# Editing a minibinder against cytidine deaminase

The binder covers a surface of cytidine deaminase made mostly of loops, with short stretches of helix alongside. This surface offers aromatic and aliphatic side chains, exposed backbone and a few charges.

Target sequence: MEDLLLMAREASRRAYAPYSGIRVGAAVLTEKGAFPGANVENASYGLTVCAERVAVFKAIYAGAREIRAVAVYSDDVFPLPCGACLQVISEFGSPETTILVAGRGLSRTFTLRELLPHPFPGEGPDQEAQEEQGDGVDGGREEEG

Starting binder, a helical chain of 74 residues: RRRRSRRARRRRRILRILIYALMHEYADEDYFEDYVEQYVEDDDVEEAYEAVYRVYRNAGPQAALRAARRLLAA

Modelled complex:
């Protein structure tokens, strides 16, 4: 896992981030090896691509189909993956997929389940909807008990 | 003036974090707010955060991104 994080760190130096100045690198470990990526910002809203997605797309293009682990690194922030990136990772990973995040002197390891417990299913119809988003299931100050 | 320069640098850092968050399509307003507040614990940047967030609420993420970029360029 340390080699994967180093790859992500080196990838972050290749980010194209003239608008935010925040450089993020990622590396995905697959059955075909490891693939790096870095964020590519665009002036038009909606066209920026996260480092994680760049890495996944490269891996899939190279023929990989199974994501075993992901490392995400930034010197500028602690780069928790966004929901879109987590969903893309889940297409090829599993709830046990390891996600290593490092930045600003912090390092944490998560499972995909911890960060995205309820992804859209892979054969999804469009039954969004009818769910009231509970409050802070994420703020769950559940008492012990 | 030196103190003012430190405050200005922190303000710029927060504006860059706001731009990053908006560009990376955090879909949930509560998640966006919580994410940014991990990095904004200082009253010195309250004004910039509030200005961008107000635009986000009133006119959506594209307008907020333009507002944040404009504030950073100033």

Each round edits the parent, the best design so far, and is compared with it. All structures and binding effects here are model predictions, and experiments might show something different.

## Round 1: R16L, I17R, L72M

In the binder's first helix, R16 rests on target S20 and I17 on target I22, while L72 in the fourth helix grazes target Y19. After these edits, the binder is predicted to lose affinity relative to the parent. The variant has no reliable placement, so its contacts are unknown. Exchanging charged and hydrophobic positions may mismatch both, but no edit is tested alone.

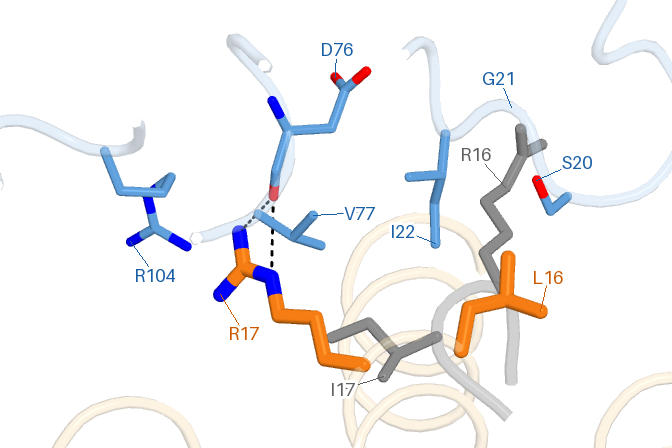
R16L and I17R near target S20, I22 and D76, with old side chains gray, new ones orange and target residues blue. Throughout, dashed lines are the polar contacts of just the one model drawn; the description keeps to bonds found in a majority of the models.

## Round 2: I19N, L22A, Y39Q

Binder I19 lies against target Y19 and S20, and binder L22 brushes target Y45. Binder Y39, in the second helix, hydrogen-bonds to the target's F78 backbone. With these edits, predicted affinity falls, and the parent stays. No dependable pose emerges. All three remove nonpolar surface, which could account for the loss.

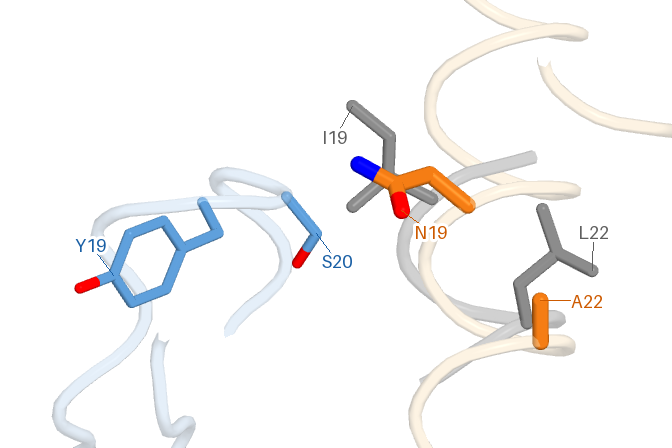
I19N and L22A beside target Y19 and S20.

## Round 3: Y20N, Y26R, R69H, L72M

Binder Y20 covers target I22 and V24. The binder's loop residue Y26 meets target C82 and hydrogen-bonds to the target's L80 backbone. Binder R69 leans on target Y19, which L72 just reaches. This mutant should bind less avidly than the parent, by the prediction. Its position is uncertain, and losing two contacting aromatic rings is a plausible cause.

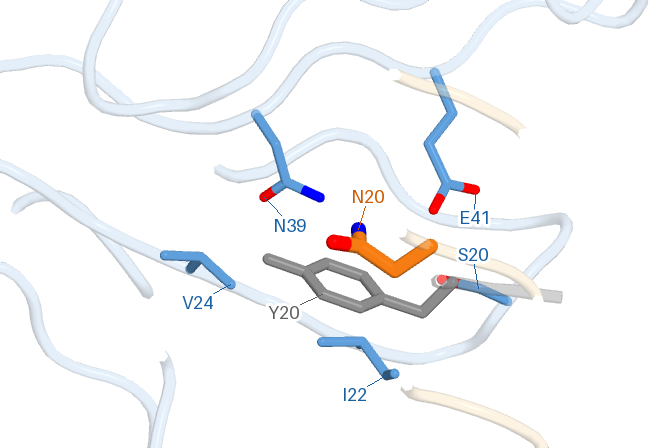
Y20N among target I22, V24 and N39.

## Round 4: H24N, E25A, Y35F, L65V

Binder H24 ends the first helix against target N39, T48 and C50. The other contacts are faint: binder E25 with target Y45 and G46, Y35 with target V77 and F78, and L65 with target Y45. Should these edits be adopted, the target is expected to be held more tightly. This becomes the parent.

Binder N24 only skims target C50 and C82, and A25 has no steady partner, but F35 settles on target V77 and V65 on target Y45. Binder M23 and Y26 also reach that tyrosine, Y26 adding target G46 while giving up L80 and C82. Binder I19 loses target Y19. Better nonpolar packing around target Y45 may explain the gain, though the edits cannot be separated.

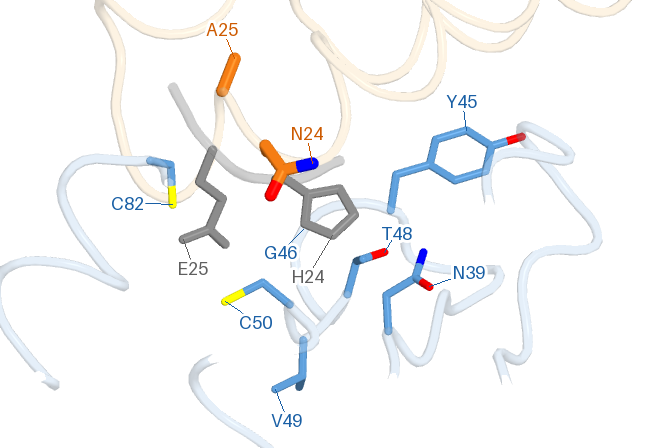
H24N and E25A near target Y45, T48 and C50.

## Round 5: R16P, Y20W, Y31H, Q38L

Binder R16 touches target S20 and bonds to its backbone, and Y20 covers target I22 and V24. In the binder's second helix, Y31 hydrogen-bonds to the target's L80 backbone and meets C82, while Q38 grazes target F78 and L80. After these edits, the binder shows a large predicted loss in affinity. The model cannot place it reliably. Proline may break the helix, and either ring replacement could fit poorly.

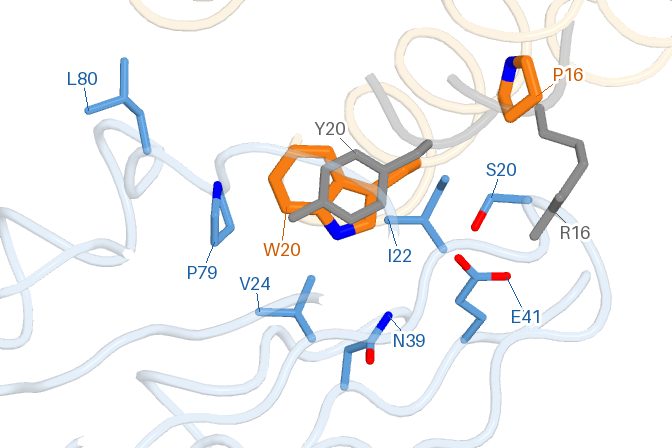
Y20W and R16P near target S20, I22 and V24.

## Round 6: R13L, E46R, Q62D

Binder R13 hydrogen-bonds to the target's D76 backbone but presses against target R104, another positive charge. Binder E46, in the third helix, has no steady contact, and Q62 rests on target Y45. Through these edits, computed affinity rises, giving a new parent.

Binder L13 only brushes target R104, D62 lightly touches target Y45, and R46 remains free. Binder Y39 regains its bond to the target's F78 backbone. Relief of charge repulsion is a likely contributor, though R13L is not isolated.

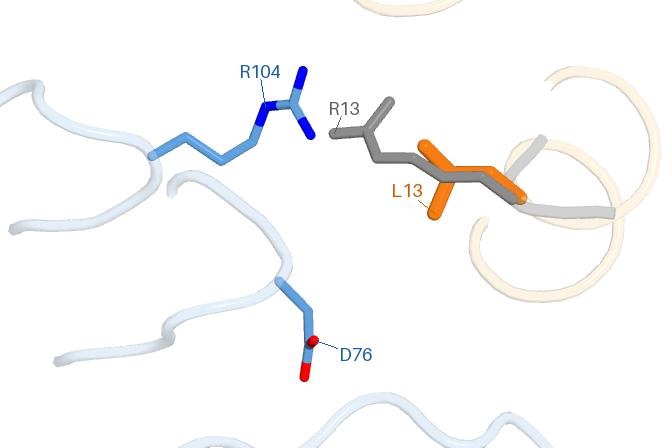
R13L beside target D76 and R104.

## Round 7: Y39Q

Binder Y39 lies against target V77 and R104 and hydrogen-bonds to the F78 backbone. The Y39Q mutant is predicted to bind less avidly than the parent, and is dropped. Glutamine only skims those residues, and the bond is gone. Tyrosine probably suits this spot because it combines a broad packing face with a hydrogen-bonding tip.

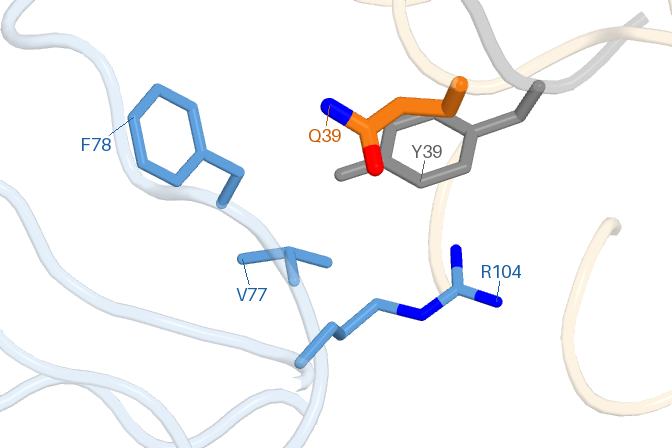
Y39Q beside target V77, F78 and R104.

## Round 8: A25E, Y26A, F35M, R66F

Binder A25 has no steady partner, Y26 lies on target Y45 and G46, F35 sits on target V77, and R66 grazes target Y45. Should these edits be adopted, the target is expected to be held far more weakly. No trustworthy pose results. Removing the rings at binder positions 26 and 35 may strip packing from two patches at once.

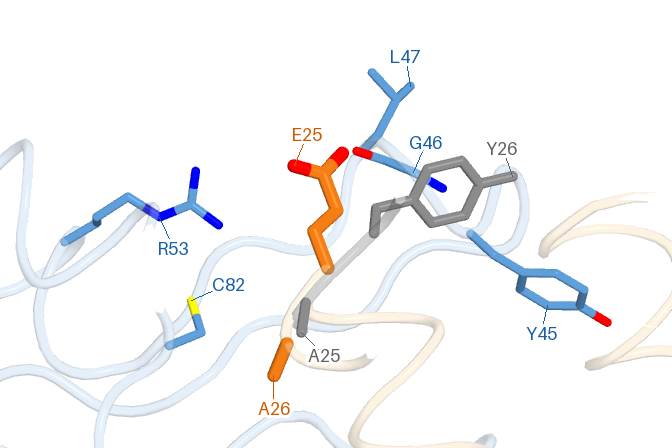
Y26A and A25E, laid onto the parent's pose, near target Y45, G46 and C82.

## Round 9: R16F

Binder R16 lies along target S20 and I22. After R16F, the binder shows a steep drop in predicted affinity, so arginine stays. The variant cannot be placed with confidence. Arginine offers a flexible stem and a polar tip, and a rigid, nonpolar ring presumably cannot serve this partly polar loop in the same way.

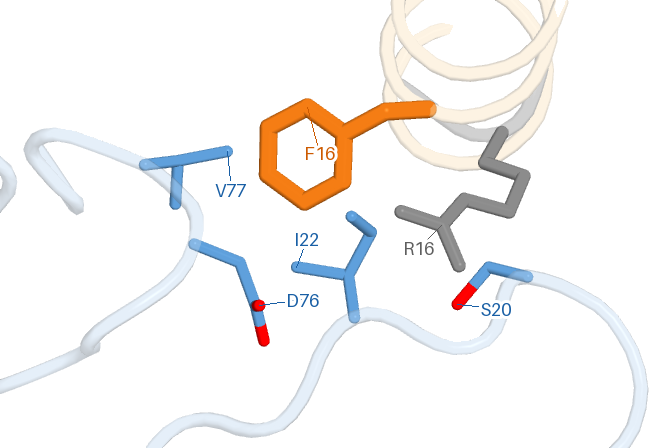
R16F, laid onto the parent's pose, near target S20, I22 and D76.

## Round 10: Y20E

Binder Y20 covers the hydrophobic target pair I22 and V24. Through Y20E, modelled affinity falls sharply, and the edit is discarded. No reliable pose remains. Glutamate would replace a ring with a charge that is costly to bury, possibly also repelled by nearby target E41.

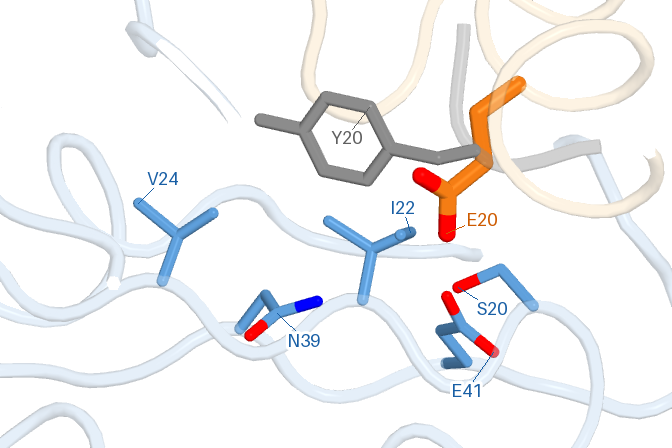
Y20E, laid onto the parent's pose, near target I22, V24 and E41.

## Round 11: N24A, D28L, Y31T, Q38Y

Binder Y31 bonds to the target's L80 backbone and rests on P81 and C82. Binder N24 skims target T48, C50 and C82, D28 skims target G83, and Q38 skims target F78. This mutant is expected to bind far less avidly than the parent. Its placement is unresolved. Threonine is probably too short to replace the tyrosine, although the other edits may contribute.

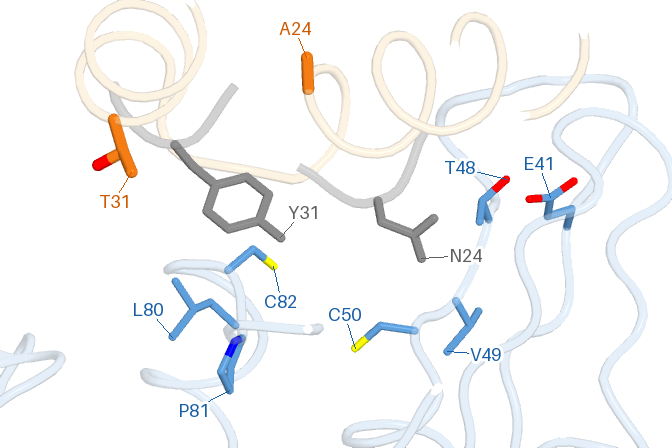
Y31T and N24A, laid onto the parent's pose, near target C50, L80 and C82.

## Round 12: M23H

Binder M23, late in the first helix, nestles among target Y19, E41, Y45 and T48. Should M23H be adopted, the target is predicted to be held more weakly, so methionine stays. Histidine keeps these contacts except target E41, and adds hydrogen bonds to target T48 and the N42 backbone. Those bonds may not repay the cost of burying a polar ring where a pliable, nonpolar chain fitted.

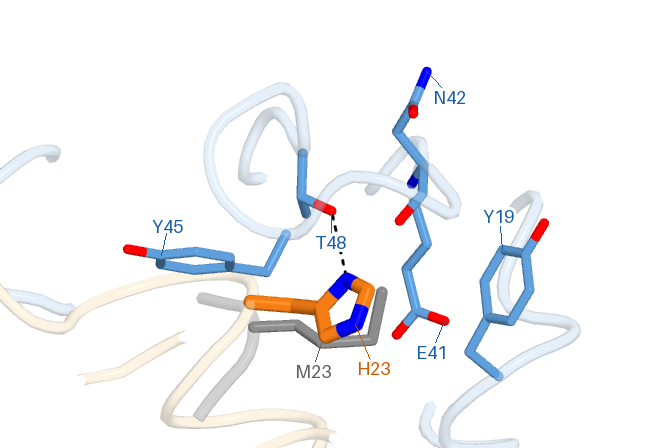
M23H among target Y19, N42, Y45 and T48.

## Round 13: E33I, L71M

Neither E33 in the binder's second helix nor L71 in its fourth touches the target steadily. After these edits, the binder shows a predicted gain in affinity and becomes the parent. Both new residues stay off the interface, while binder A25 now meets target C82. The effect may be indirect, since the contacts say little about its cause.

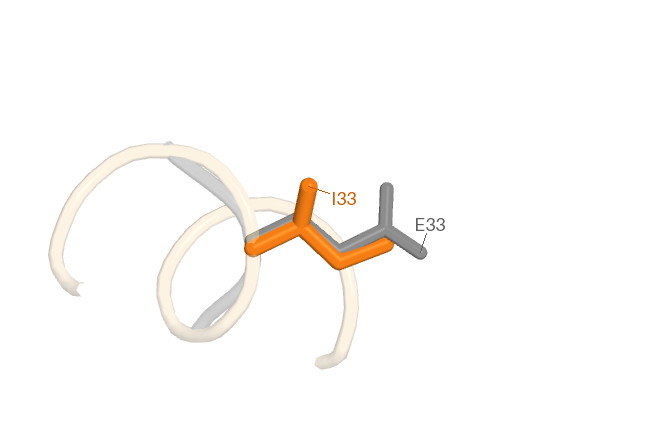
E33I, with no target residue close enough to draw.

## Round 14: Y20S, N24I, Q38W, Y39E

Binder Y20 covers target I22 and V24, N24 meets target C50, and Q38 grazes target L80. Binder Y39 lies on target V77 and R104 and bonds to the F78 backbone. Through these edits, computed affinity falls steeply. The pose is undetermined, but two tyrosines are lost whose separate replacements already fared poorly.

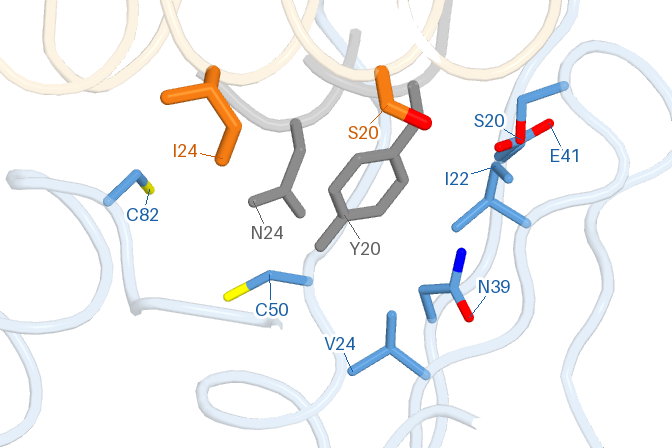
N24I and Y20S, laid onto the parent's pose, near target I22, V24 and C50.

## Round 15: Q38L

Binder Q38 makes only glancing contact with target L80. The Q38L mutant is predicted to bind less avidly than the parent and is not kept. Leucine does settle against target L80, a seemingly good hydrophobic match, so the contacts leave the loss unexplained.

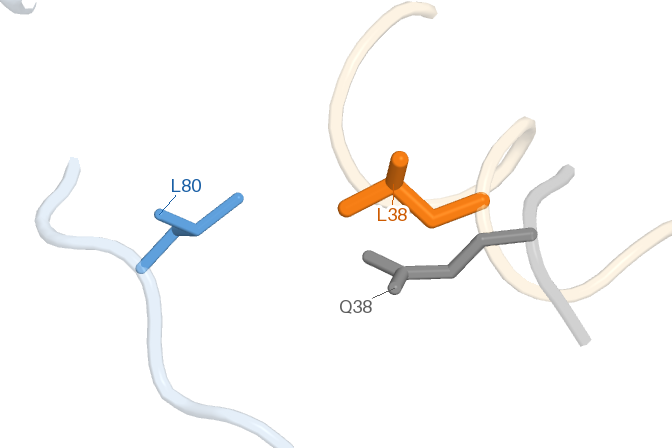
Q38L beside target L80.

## Round 16: Y20H, V65W, R69I

Binder Y20 covers target I22 and V24, and V65 sits on target Y45. Binder R69 leans on target Y19 and hydrogen-bonds to Y45. Should these edits be adopted, the target is expected to be held much more weakly. There is no credible pose to inspect. Histidine offers less nonpolar surface, tryptophan may crowd target Y45, and isoleucine cannot make arginine's bond; any could matter.

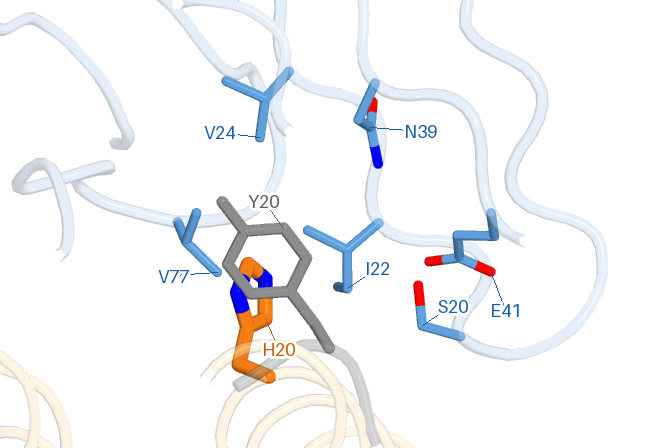
Y20H, laid onto the parent's pose, near target I22 and V24.

## Round 17: A27G

Binder A27 sits in the loop between the first two helices, without steady target contact. After A27G, the binder shows a predicted gain in affinity, and the edit is carried forward. Glycine makes no steady contact either, and binder R16 loses its packing against target G21. Contacts do not explain the gain; glycine's backbone freedom may ease the turn.

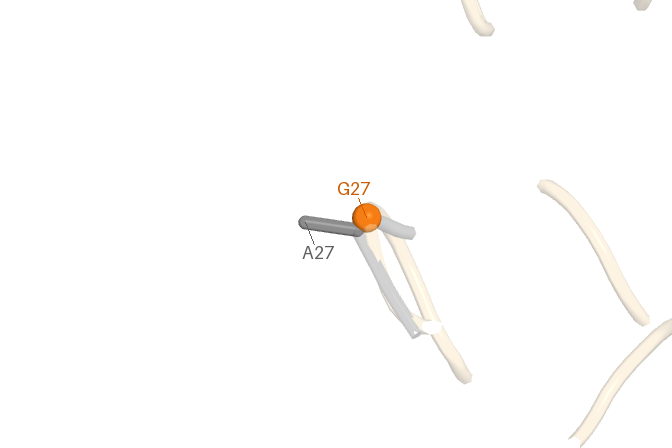
A27G, with no target residue close enough to draw.

## Round 18: L18T, Q38L, E41D

Binder L18 in the first helix, Q38 in the second and E41 in the following loop all lack steady target contacts. Through these edits, predicted affinity holds about steady, and the parent stays. Binder T18 and D41 remain off the interface, L38 brushes target L80, and F35 gains contact with it. Extra packing there again brings no evident benefit.

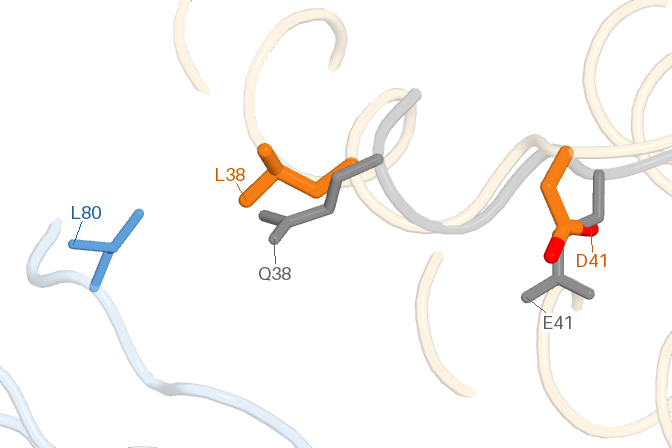
Q38L and E41D, with target L80.

## The final design

The best design comes from round 17 and carries R13L, H24N, E25A, A27G, E33I, Y35F, E46R, Q62D, L65V and L71M. It is predicted to bind far better than the start, with a confidently modelled interface.

Final sequence: RRRRSRRARRRRLILRILIYALMNAYGDEDYFIDFVEQYVEDDDVREAYEAVYRVYRNAGPDAAVRAARRMLAA

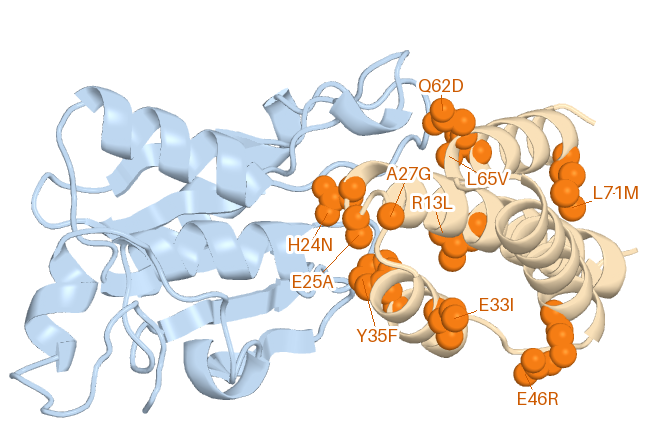
The final complex, with the target pale blue, the binder pale orange and side chains that differ from the start as orange spheres.

## What this target wants

The predictions favor a first helix with arginine at binder position 16, tyrosine at 20 and methionine at 23, each supported by a single edit. In the final model, binder R16 bonds to the target's S20 and G21 backbone and forms a salt bridge with D76. Binder Y20 covers target I22 and V24, and M23 fits between target Y19 and Y45.

In the second helix they favor tyrosines that bond to exposed backbone: binder Y39 to target F78 and, on evidence from combined edits only, Y31 to target L80. Binder I17 and F35 supply nonpolar cover for target V77, and I19 for target Y19. Binder Y26, D62, V65 and R69 surround target Y45, though their separate contributions are untested. Glycine is favored at binder position 27.

The predictions argue against replacing the interface tyrosines with smaller polar or charged residues, against aromatic rings at binder positions 16 and 23, and, more tentatively, against a positive charge at position 13 beside target R104. Added contacts alone, as with M23H and Q38L, do not ensure better predicted binding.